Interviewer: The starting design is a 113-residue nanobody against a probable 2-oxoglutarate-dependent dioxygenase, At3g49630, from Lamiales, possibly just one domain of it.

The target sequence is: MFVPLLQKNCLNAYHHFHEESFDVHREVTRAVTRLIALALDLNIDFFDQPEILGAPLATLRLLHYEDRISEPDKGIFGAGAHSDFGLITLLATDDVCGLQICKDKDAKPLTWENVPPLKGAFIVNLGDMLERWSNCIFRSTLHRVLGNGQERYSIAYFVEPSHDCVVECLATCQSDKNPPKFPPIISKDYLLQRYKDTHVDIKSYK

The nanobody sequence is: EVQLVESGGGVVQPGGSLRLSCVASRIDIKRTSMAWYRQTPGNQRDWLATIVTADTAFYADSVKGRFTVSRDNAKNTVYLQMNSLRPEDTALYYCRDTQYGYWGQGTLVTVSS

Backbone model:
Amino acid sequence: MFVPLLQKNCLNAYHHFHEESFDVHREVTRAVTRLIALALDLNIDFFDQPEILGAPLATLRLLHYEDRISEPDKGIFGAGAHSDFGLITLLATDDVCGLQICKDKDAKPLTWENVPPLKGAFIVNLGDMLERWSNCIFRSTLHRVLGNGQERYSIAYFVEPSHDCVVECLATCQSDKNPPKFPPIISKDYLLQRYKDTHVDIKSYK
Amino acid sequence: EVQLVESGGGVVQPGGSLRLSCVASRIDIKRTSMAWYRQTPGNQRDWLATIVTADTAFYADSVKGRFTVSRDNAKNTVYLQMNSLRPEDTALYYCRDTQYGYWGQGTLVTVSS
């Protein structure tokens, strides 16, 4: 009986974490987005604006990976290689290894690096909308999860721009010699389309 | 310091038209996206329209087909043409630079008979 005991423990942990962690996640998000603003030569409070993140679409998910060993050459992973859609993702993991990132997603072949667990820390993954916004000064984090024979849990906090936010290449991230690489998009239309595309793909992972 | 100054607000009857202007200083509007918002008392500002650097425009559903955003780069000015005005369009209207987040002071539009 997988479902009753694990659901109880996951639900209790999720409920308790959800109640207390929203304040922590909001504080960490604000700190990280302020660092991003400074790095992009924006006002430090650019992302604090309600029109950007004042009512952000934020989703907290508990992720469970079974105790299966991955077989990359057969296409068997805990989670296949992808990048997140939004601005950033705050990821909290247990002490089980499995997360890998790709430093240079343009390289052939791709090289994967392990992200070791660090107690009391968030892993910050950069999202596709940040890549678009920054004209690739920040690159979205290509990542995957390999199973190593142990069950693995993580909690992901996905931070997305407000629905009415039009994401266009920032003025500080472009020039005549470095023109915008992406067309403007409105956040809600982009996110809904990406959810539809990947929701089918996620369901096909089994 | 960047300054955005709205004008052209006033009192108009239902079904009427107004054209709002937003004159920018110390920011080059051809290199940034400009947006219009409105606010009624006790509520958050509502997004209406955005014109991006490539002159593509995006509109909220509530104003699509009635409002048109445009700009004149030579005058460093953004416009909001408002047609078929309704009493629920009564609000304080703001322009905003969406790249840096600067706001104007707002201009009042009142739609009443």

How does it sit?

Designer: Structures and binding effects here are computed, not measured, and may be mistaken. Numbering runs sequentially along each chain, without an antibody scheme.

The nanobody's Ser33 and Thr53 hydrogen-bond to target Glu168, while Trp47, Thr50, Val52 and Phe58 cover a loop surface including target Val166, Pro184 and Ile186. In CDR3, Arg96 hydrogen-bonds to target Gln49 and joins framework Tyr37 and Trp103 against target Glu51. The nanobody's Gln99 rests on target Leu170 and Ala171.

Interviewer: The first trial is p.Ala54Asp, in CDR2, where the alanine has no steady contact with the target. What happens?

Designer: It is predicted to be severely damaging, and the nanobody cannot be placed reliably. Extra negative charge near target Glu168 might contribute, but there are no contacts to judge by. The starting design remains the incumbent.

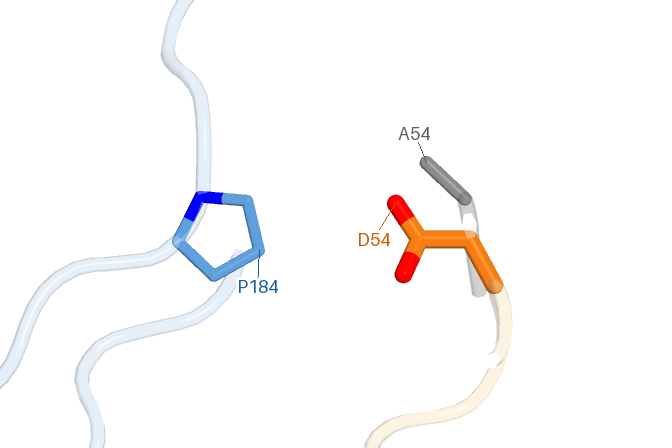
The p.Ala54Asp mutation beside target Pro184, with the old side chain gray, the new one orange and target residues blue. The close-ups each come from a single predicted structure, whose polar contacts are dashed; only those that persist from model to model count as bonds in the text.

Interviewer: Next is p.Val52Thr/p.Thr98Arg. Val52 lies against target Glu168 and Pro184, and Thr98 in CDR3 grazes target Phe46.

Designer: Predicted binding is improved, and the pair becomes the incumbent. Thr52 keeps the valine's partners. Arg98 reaches target Phe46 and Ile52 and makes a backbone hydrogen bond with target Gln49, while Arg96 loses its bond to Gln49 and Trp103 leaves target Glu51. Arginine's long stem plausibly suits that hydrophobic patch, but neither mutation is tested alone, so the credit stays with the pair.

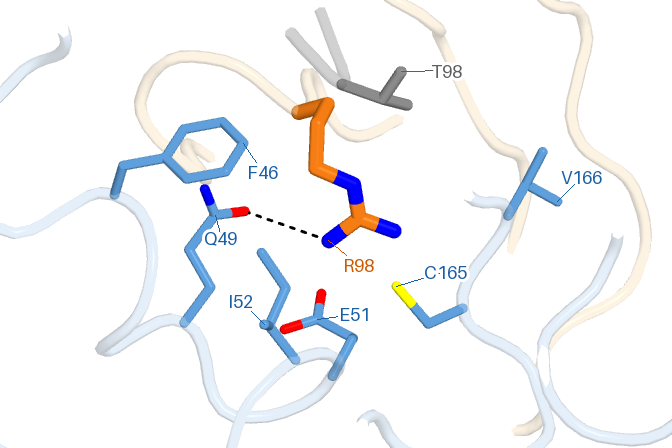
The p.Thr98Arg mutation with target Phe46, Gln49, Glu51 and Ile52.

Interviewer: What about p.Arg98Lys, keeping the charge at the position that now meets target Phe46, Gln49 and Ile52?

Designer: Predicted binding is sharply reduced, with no trustworthy arrangement of the complex. Charge alone seems insufficient. Lysine lacks arginine's flat guanidinium group, which can donate hydrogen bonds in several directions.

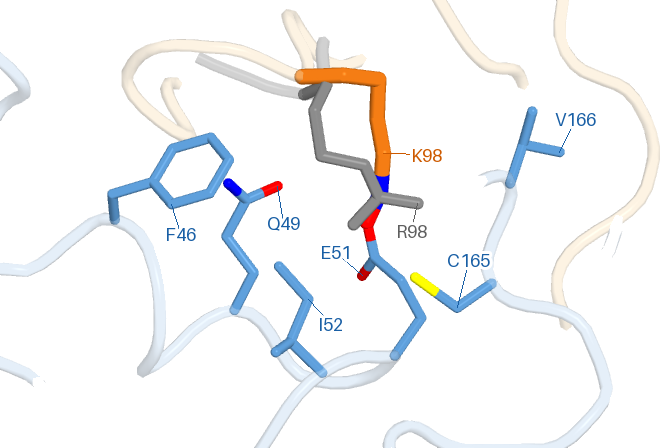
The p.Arg98Lys mutation with target Phe46, Gln49, Glu51 and Ile52.

Interviewer: In the incumbent, CDR2's Phe58 nestles against target Val166, Pro184, Ile185 and Ile186. How does p.Phe58Trp fare?

Designer: The mutation is predicted to be highly damaging, leaving the binding position uncertain. The patch is hydrophobic, but tryptophan's double ring may be too bulky for it.

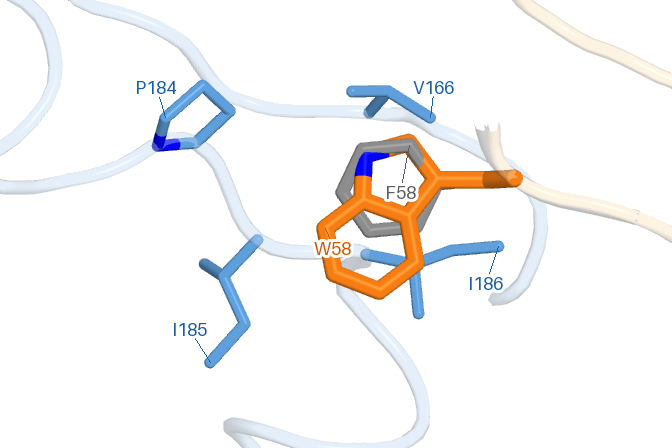
The p.Phe58Trp variant laid onto the earlier design's pose, with target Val166, Pro184, Ile185 and Ile186.

Interviewer: And p.Phe58Tyr, against those same residues?

Designer: Predicted binding is again greatly reduced, and no dependable pose emerges. Tyrosine adds only a hydroxyl, which suggests that the site lacks either room or a partner for a polar tip. Phe58 stays.

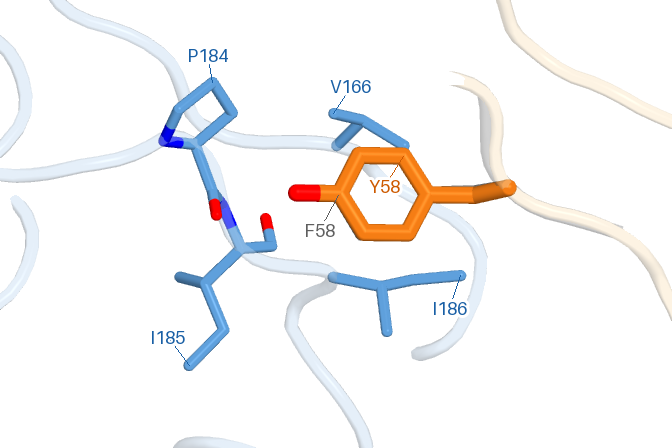
The p.Phe58Tyr variant laid onto the earlier design's pose, with target Val166, Pro184, Ile185 and Ile186.

Interviewer: Now p.Ala54Asp is tried with Thr52 and Arg98 present. Here the alanine just brushes target Glu168.

Designer: This time it is predicted to be advantageous, and it joins the incumbent. Asp54 rests against target Pro184, while Arg98 loses contact with target Ile52. The aspartate also sits near the like charge of target Glu168, so the contacts explain the gain poorly. Perhaps the earlier pair steadies the interface enough to accommodate it. A mutation's predicted effect can reverse with its background.

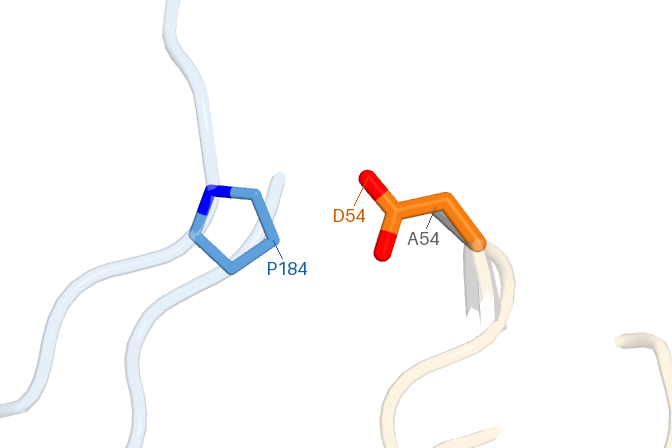
The p.Ala54Asp mutation beside target Pro184.

Interviewer: What does p.Thr32Ile do? That CDR1 threonine makes only glancing contact with target Glu168.

Designer: Predicted binding is heavily reduced, and the nanobody finds no convincing position. So faint a contact doesn't explain that. The threonine may help shape its own loop, and it is kept.

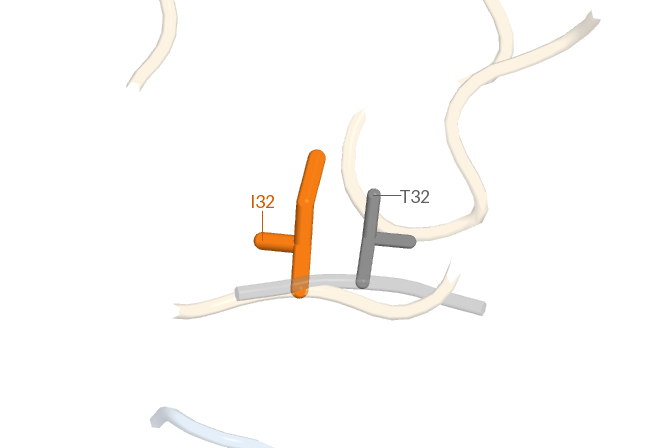
The p.Thr32Ile mutation, with no target residue close enough to be drawn.

Interviewer: Then p.Thr53Met, in CDR2. Thr53 leans on target Glu168 and hydrogen-bonds to it through both side chain and backbone.

Designer: Predicted binding is improved, so Met53 enters the incumbent. It gives up the side-chain bond but keeps the backbone bond and the packing, and extends to target Ala171. The nanobody's Arg31 also settles against Ala171, and Arg98 regains target Ile52, though Ser33 loses a hydrogen bond to Glu168. The wider nonpolar contact probably outweighs the lost bonds, which may be worth little where water competes for them.

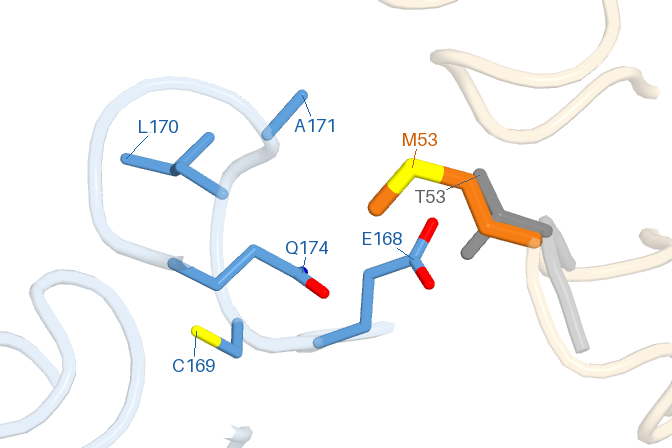
The p.Thr53Met mutation with target Glu168, Cys169, Leu170, Ala171 and Gln174.

Interviewer: In CDR3, Tyr100 lies against target Asn43. What comes of p.Tyr100Thr?

Designer: It is predicted to be damaging. Thr100 hardly reaches Asn43, and Arg31, Arg96 and Arg98 lose their packing with target Ala171, Glu51 and Phe46, respectively. Polar contacts appear, including a salt bridge from the nanobody's Asp61 to target Lys188, but do not compensate. The broad ring may help seat CDR3.

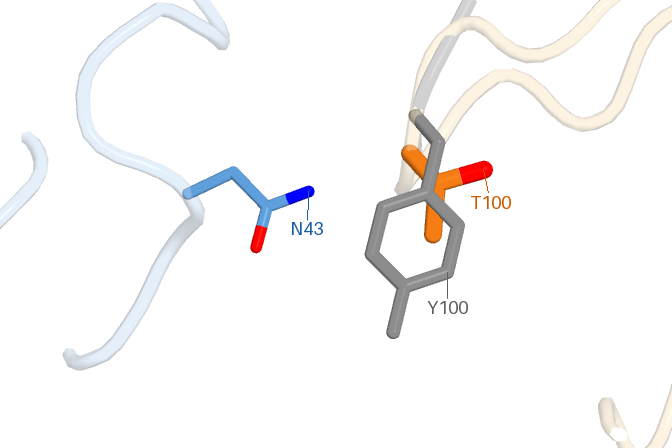
The p.Tyr100Thr mutation beside target Asn43.

Interviewer: Suppose it comes as p.Arg31Thr/p.Tyr100Thr, changing the residues that meet target Ala171 and Asn43.

Designer: Relative to the incumbent, predicted binding is reduced. Both threonines only skim those partners. Ser33 and Arg96 regain hydrogen bonds, but Arg96's packing with target Glu51 and Arg98's with target Ile52 disappear. Since p.Tyr100Thr is unfavorable alone, this says little about position 31.

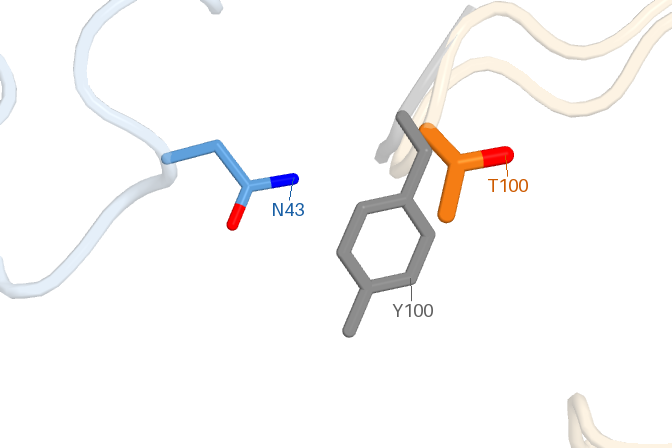
The p.Tyr100Thr mutation of this pair beside target Asn43.

Interviewer: The incumbent's Arg96 presses against target Glu51 and forms a salt bridge with it. What about p.Arg96Leu?

Designer: That mutation is predicted to be damaging. Leu96 merely brushes target Gln49. The nanobody's Tyr37 picks up a hydrogen bond to Glu51, but Arg98 slips off target Phe46, and Arg31 and Met53 also lose packing. A shorter, uncharged side chain probably serves this acidic spot poorly.

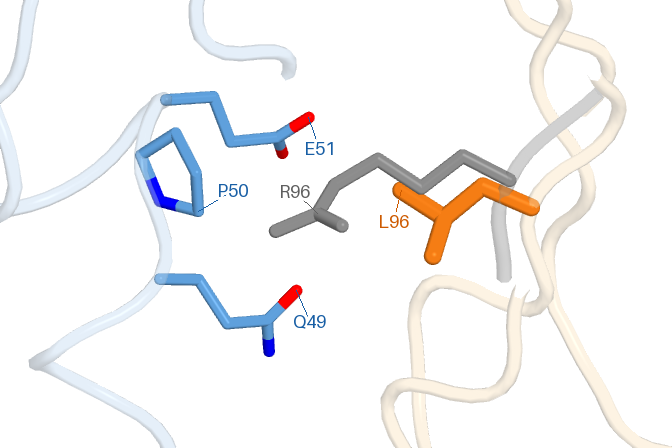
The p.Arg96Leu mutation with target Gln49, Pro50 and Glu51.

Interviewer: Next, p.Arg98Tyr. Besides meeting target Phe46, Gln49 and Ile52, Arg98 now forms a salt bridge with target Glu51 and a hydrogen bond to the backbone of target Val166.

Designer: Predicted binding is drastically reduced, with no reliable placement. A ring could in principle suit the hydrophobic neighbors, but tyrosine offers neither the charge nor the flexible reach that arginine seems to use.

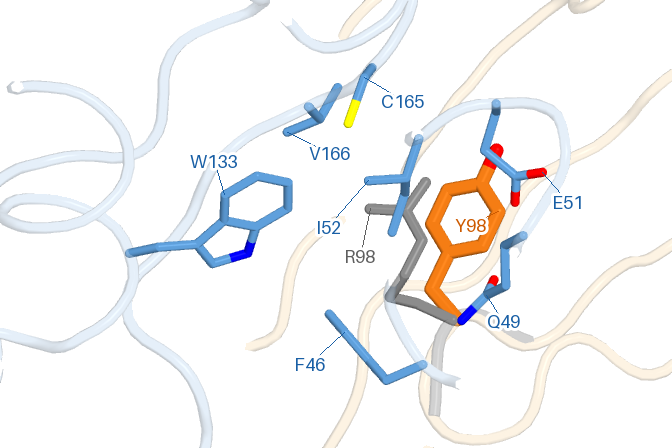
The p.Arg98Tyr variant laid onto the earlier design's pose, with target Phe46, Glu51, Ile52, Trp133 and Val166.

Interviewer: And p.Arg98Asn, replacing the same contacts with a small amide?

Designer: It too is predicted to be severely damaging, and the pose is unresolved. Asparagine can hydrogen-bond but is short and neutral. Taken with lysine and tyrosine, this suggests the site needs length, charge and guanidinium geometry together.

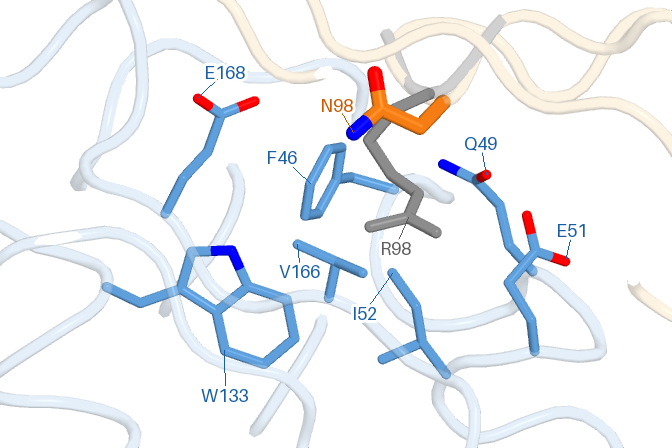
The p.Arg98Asn variant laid onto the earlier design's pose, with target Phe46, Gln49, Glu51, Ile52 and Val166.

Interviewer: How about p.Phe58Leu, at the ring that covers target Val166, Pro184, Ile185 and Ile186?

Designer: Predicted binding is reduced, though less than with tryptophan or tyrosine. Leu58 keeps the other partners but misses Ile185, and Met53 loses its backbone bond to target Glu168. The nanobody's Trp47 gains contact with Val166 without making up the difference. Leucine apparently underfills a site that the larger residues fit badly.

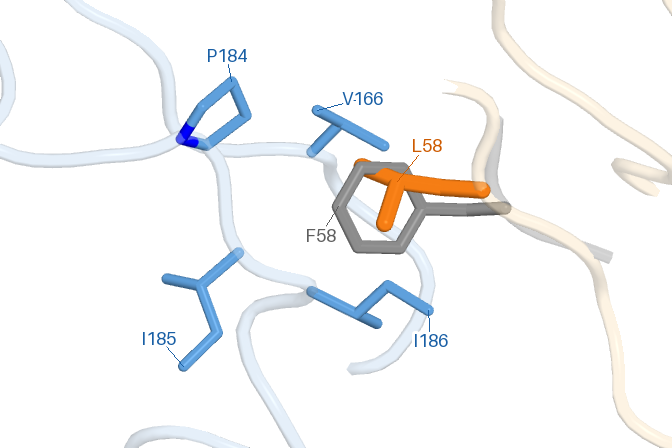
The p.Phe58Leu mutation with target Val166, Pro184, Ile185 and Ile186.

Interviewer: Now p.Gln99Leu/p.Tyr100Thr. In the incumbent, Gln99 lightly touches target Asn43, Phe46 and Gln49, and Tyr100 rests on Asn43.

Designer: The pair is predicted to be damaging. Leu99 only grazes target Leu42, Phe46, Gln49 and Leu170, Thr100 scarcely meets Asn43, and Arg98 loses both Phe46 and target Ile52. Losing the tyrosine could account for the outcome, and the leucine does not rescue it.

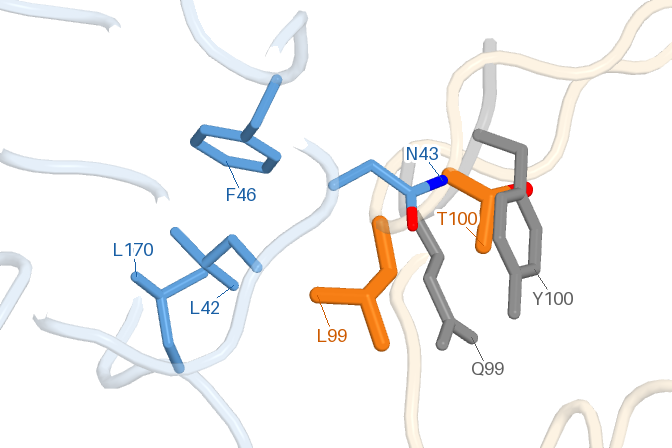
The p.Gln99Leu/p.Tyr100Thr mutations with target Leu42, Asn43, Phe46 and Leu170.

Interviewer: Ala57 in CDR2 has no lasting contact with the target. What does p.Ala57Pro do?

Designer: It is predicted to be tolerated, leaving modelled binding about the same. Pro57 stays clear of the target too, and the backbone presumably accepts its constraint. With no clear gain, the incumbent keeps alanine.

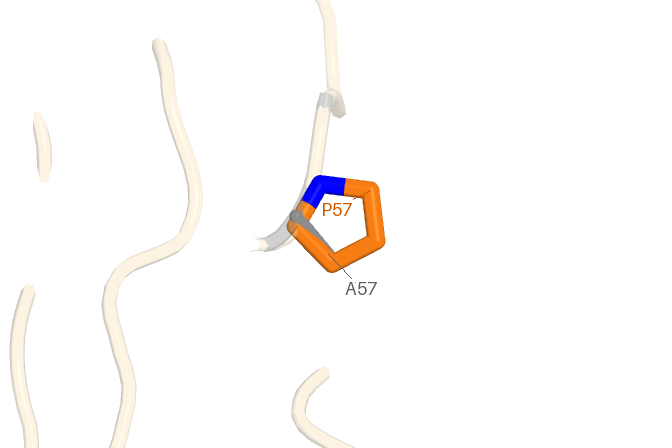
The p.Ala57Pro mutation, with no target residue close enough to be drawn.

Interviewer: And p.Arg96Leu/p.Gln99Leu? That changes the arginine paired with target Glu51 and the glutamine skimming target Asn43, Phe46 and Gln49.

Designer: Predicted binding is greatly reduced. Leu96 has only faint contact with Glu51, Leu99 brushes its neighbors without settling, and Arg98 comes away from Phe46 and target Ile52. The drop exceeds that for p.Arg96Leu alone, so Leu99 appears to add a cost in this background, perhaps by unsettling CDR3.

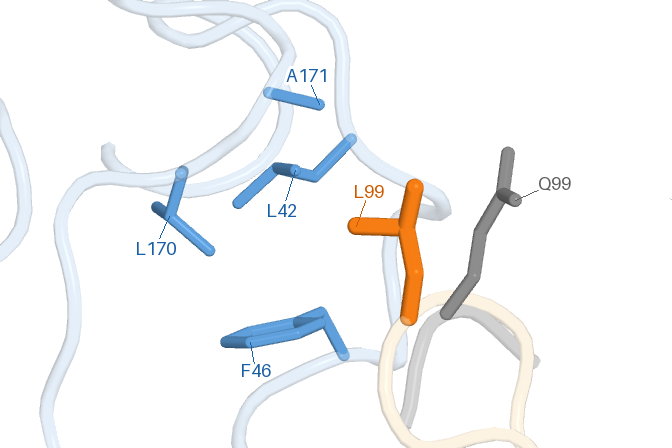
The p.Gln99Leu mutation of this pair with target Leu42, Phe46, Leu170 and Ala171.

Interviewer: Which design comes out best overall?

Designer: The one carrying p.Val52Thr/p.Thr53Met/p.Ala54Asp/p.Thr98Arg. Its predicted binding is greatly improved over the start, with moderate confidence in the modelled interface.

Its sequence is: EVQLVESGGGVVQPGGSLRLSCVASRIDIKRTSMAWYRQTPGNQRDWLATITMDDTAFYADSVKGRFTVSRDNAKNTVYLQMNSLRPEDTALYYCRDRQYGYWGQGTLVTVSS

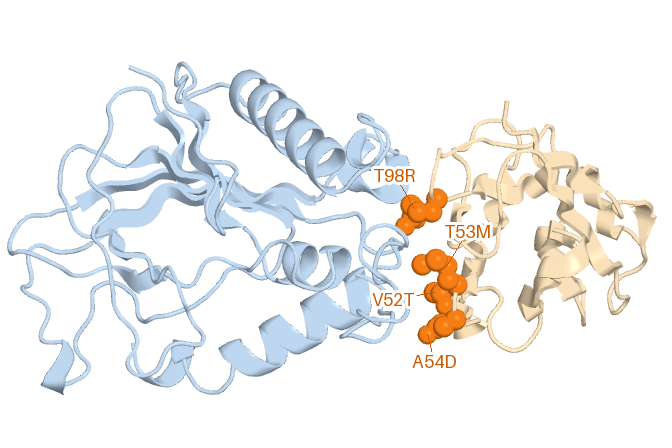
The whole final complex, with the target pale blue, the nanobody pale orange and the side chains that differ from the start as orange spheres.

Interviewer: So what does this target want from a binder?

Designer: The predictions favor arginine at nanobody position 98, reaching target Phe46, Ile52, Glu51 and the Val166 backbone. Beside it, they favor Arg96 to share Glu51 and the broad ring of Tyr100 against target Asn43.

On the hydrophobic surface around target Val166, Pro184 and Ile186, they favor phenylalanine at 58, alongside Trp47, Thr50 and Thr52. Position 53 does well with methionine, which reaches target Ala171 while keeping the backbone bond to target Glu168. Asp54 is favored only once Thr52 and Arg98 are present.

They argue against replacing either of those arginines, making position 58 larger, smaller or more polar, shrinking Tyr100, or putting isoleucine at 32. Leucine at 99 shows no benefit in the pairs tried. Above all, they disfavor trading close packing for scattered polar contacts.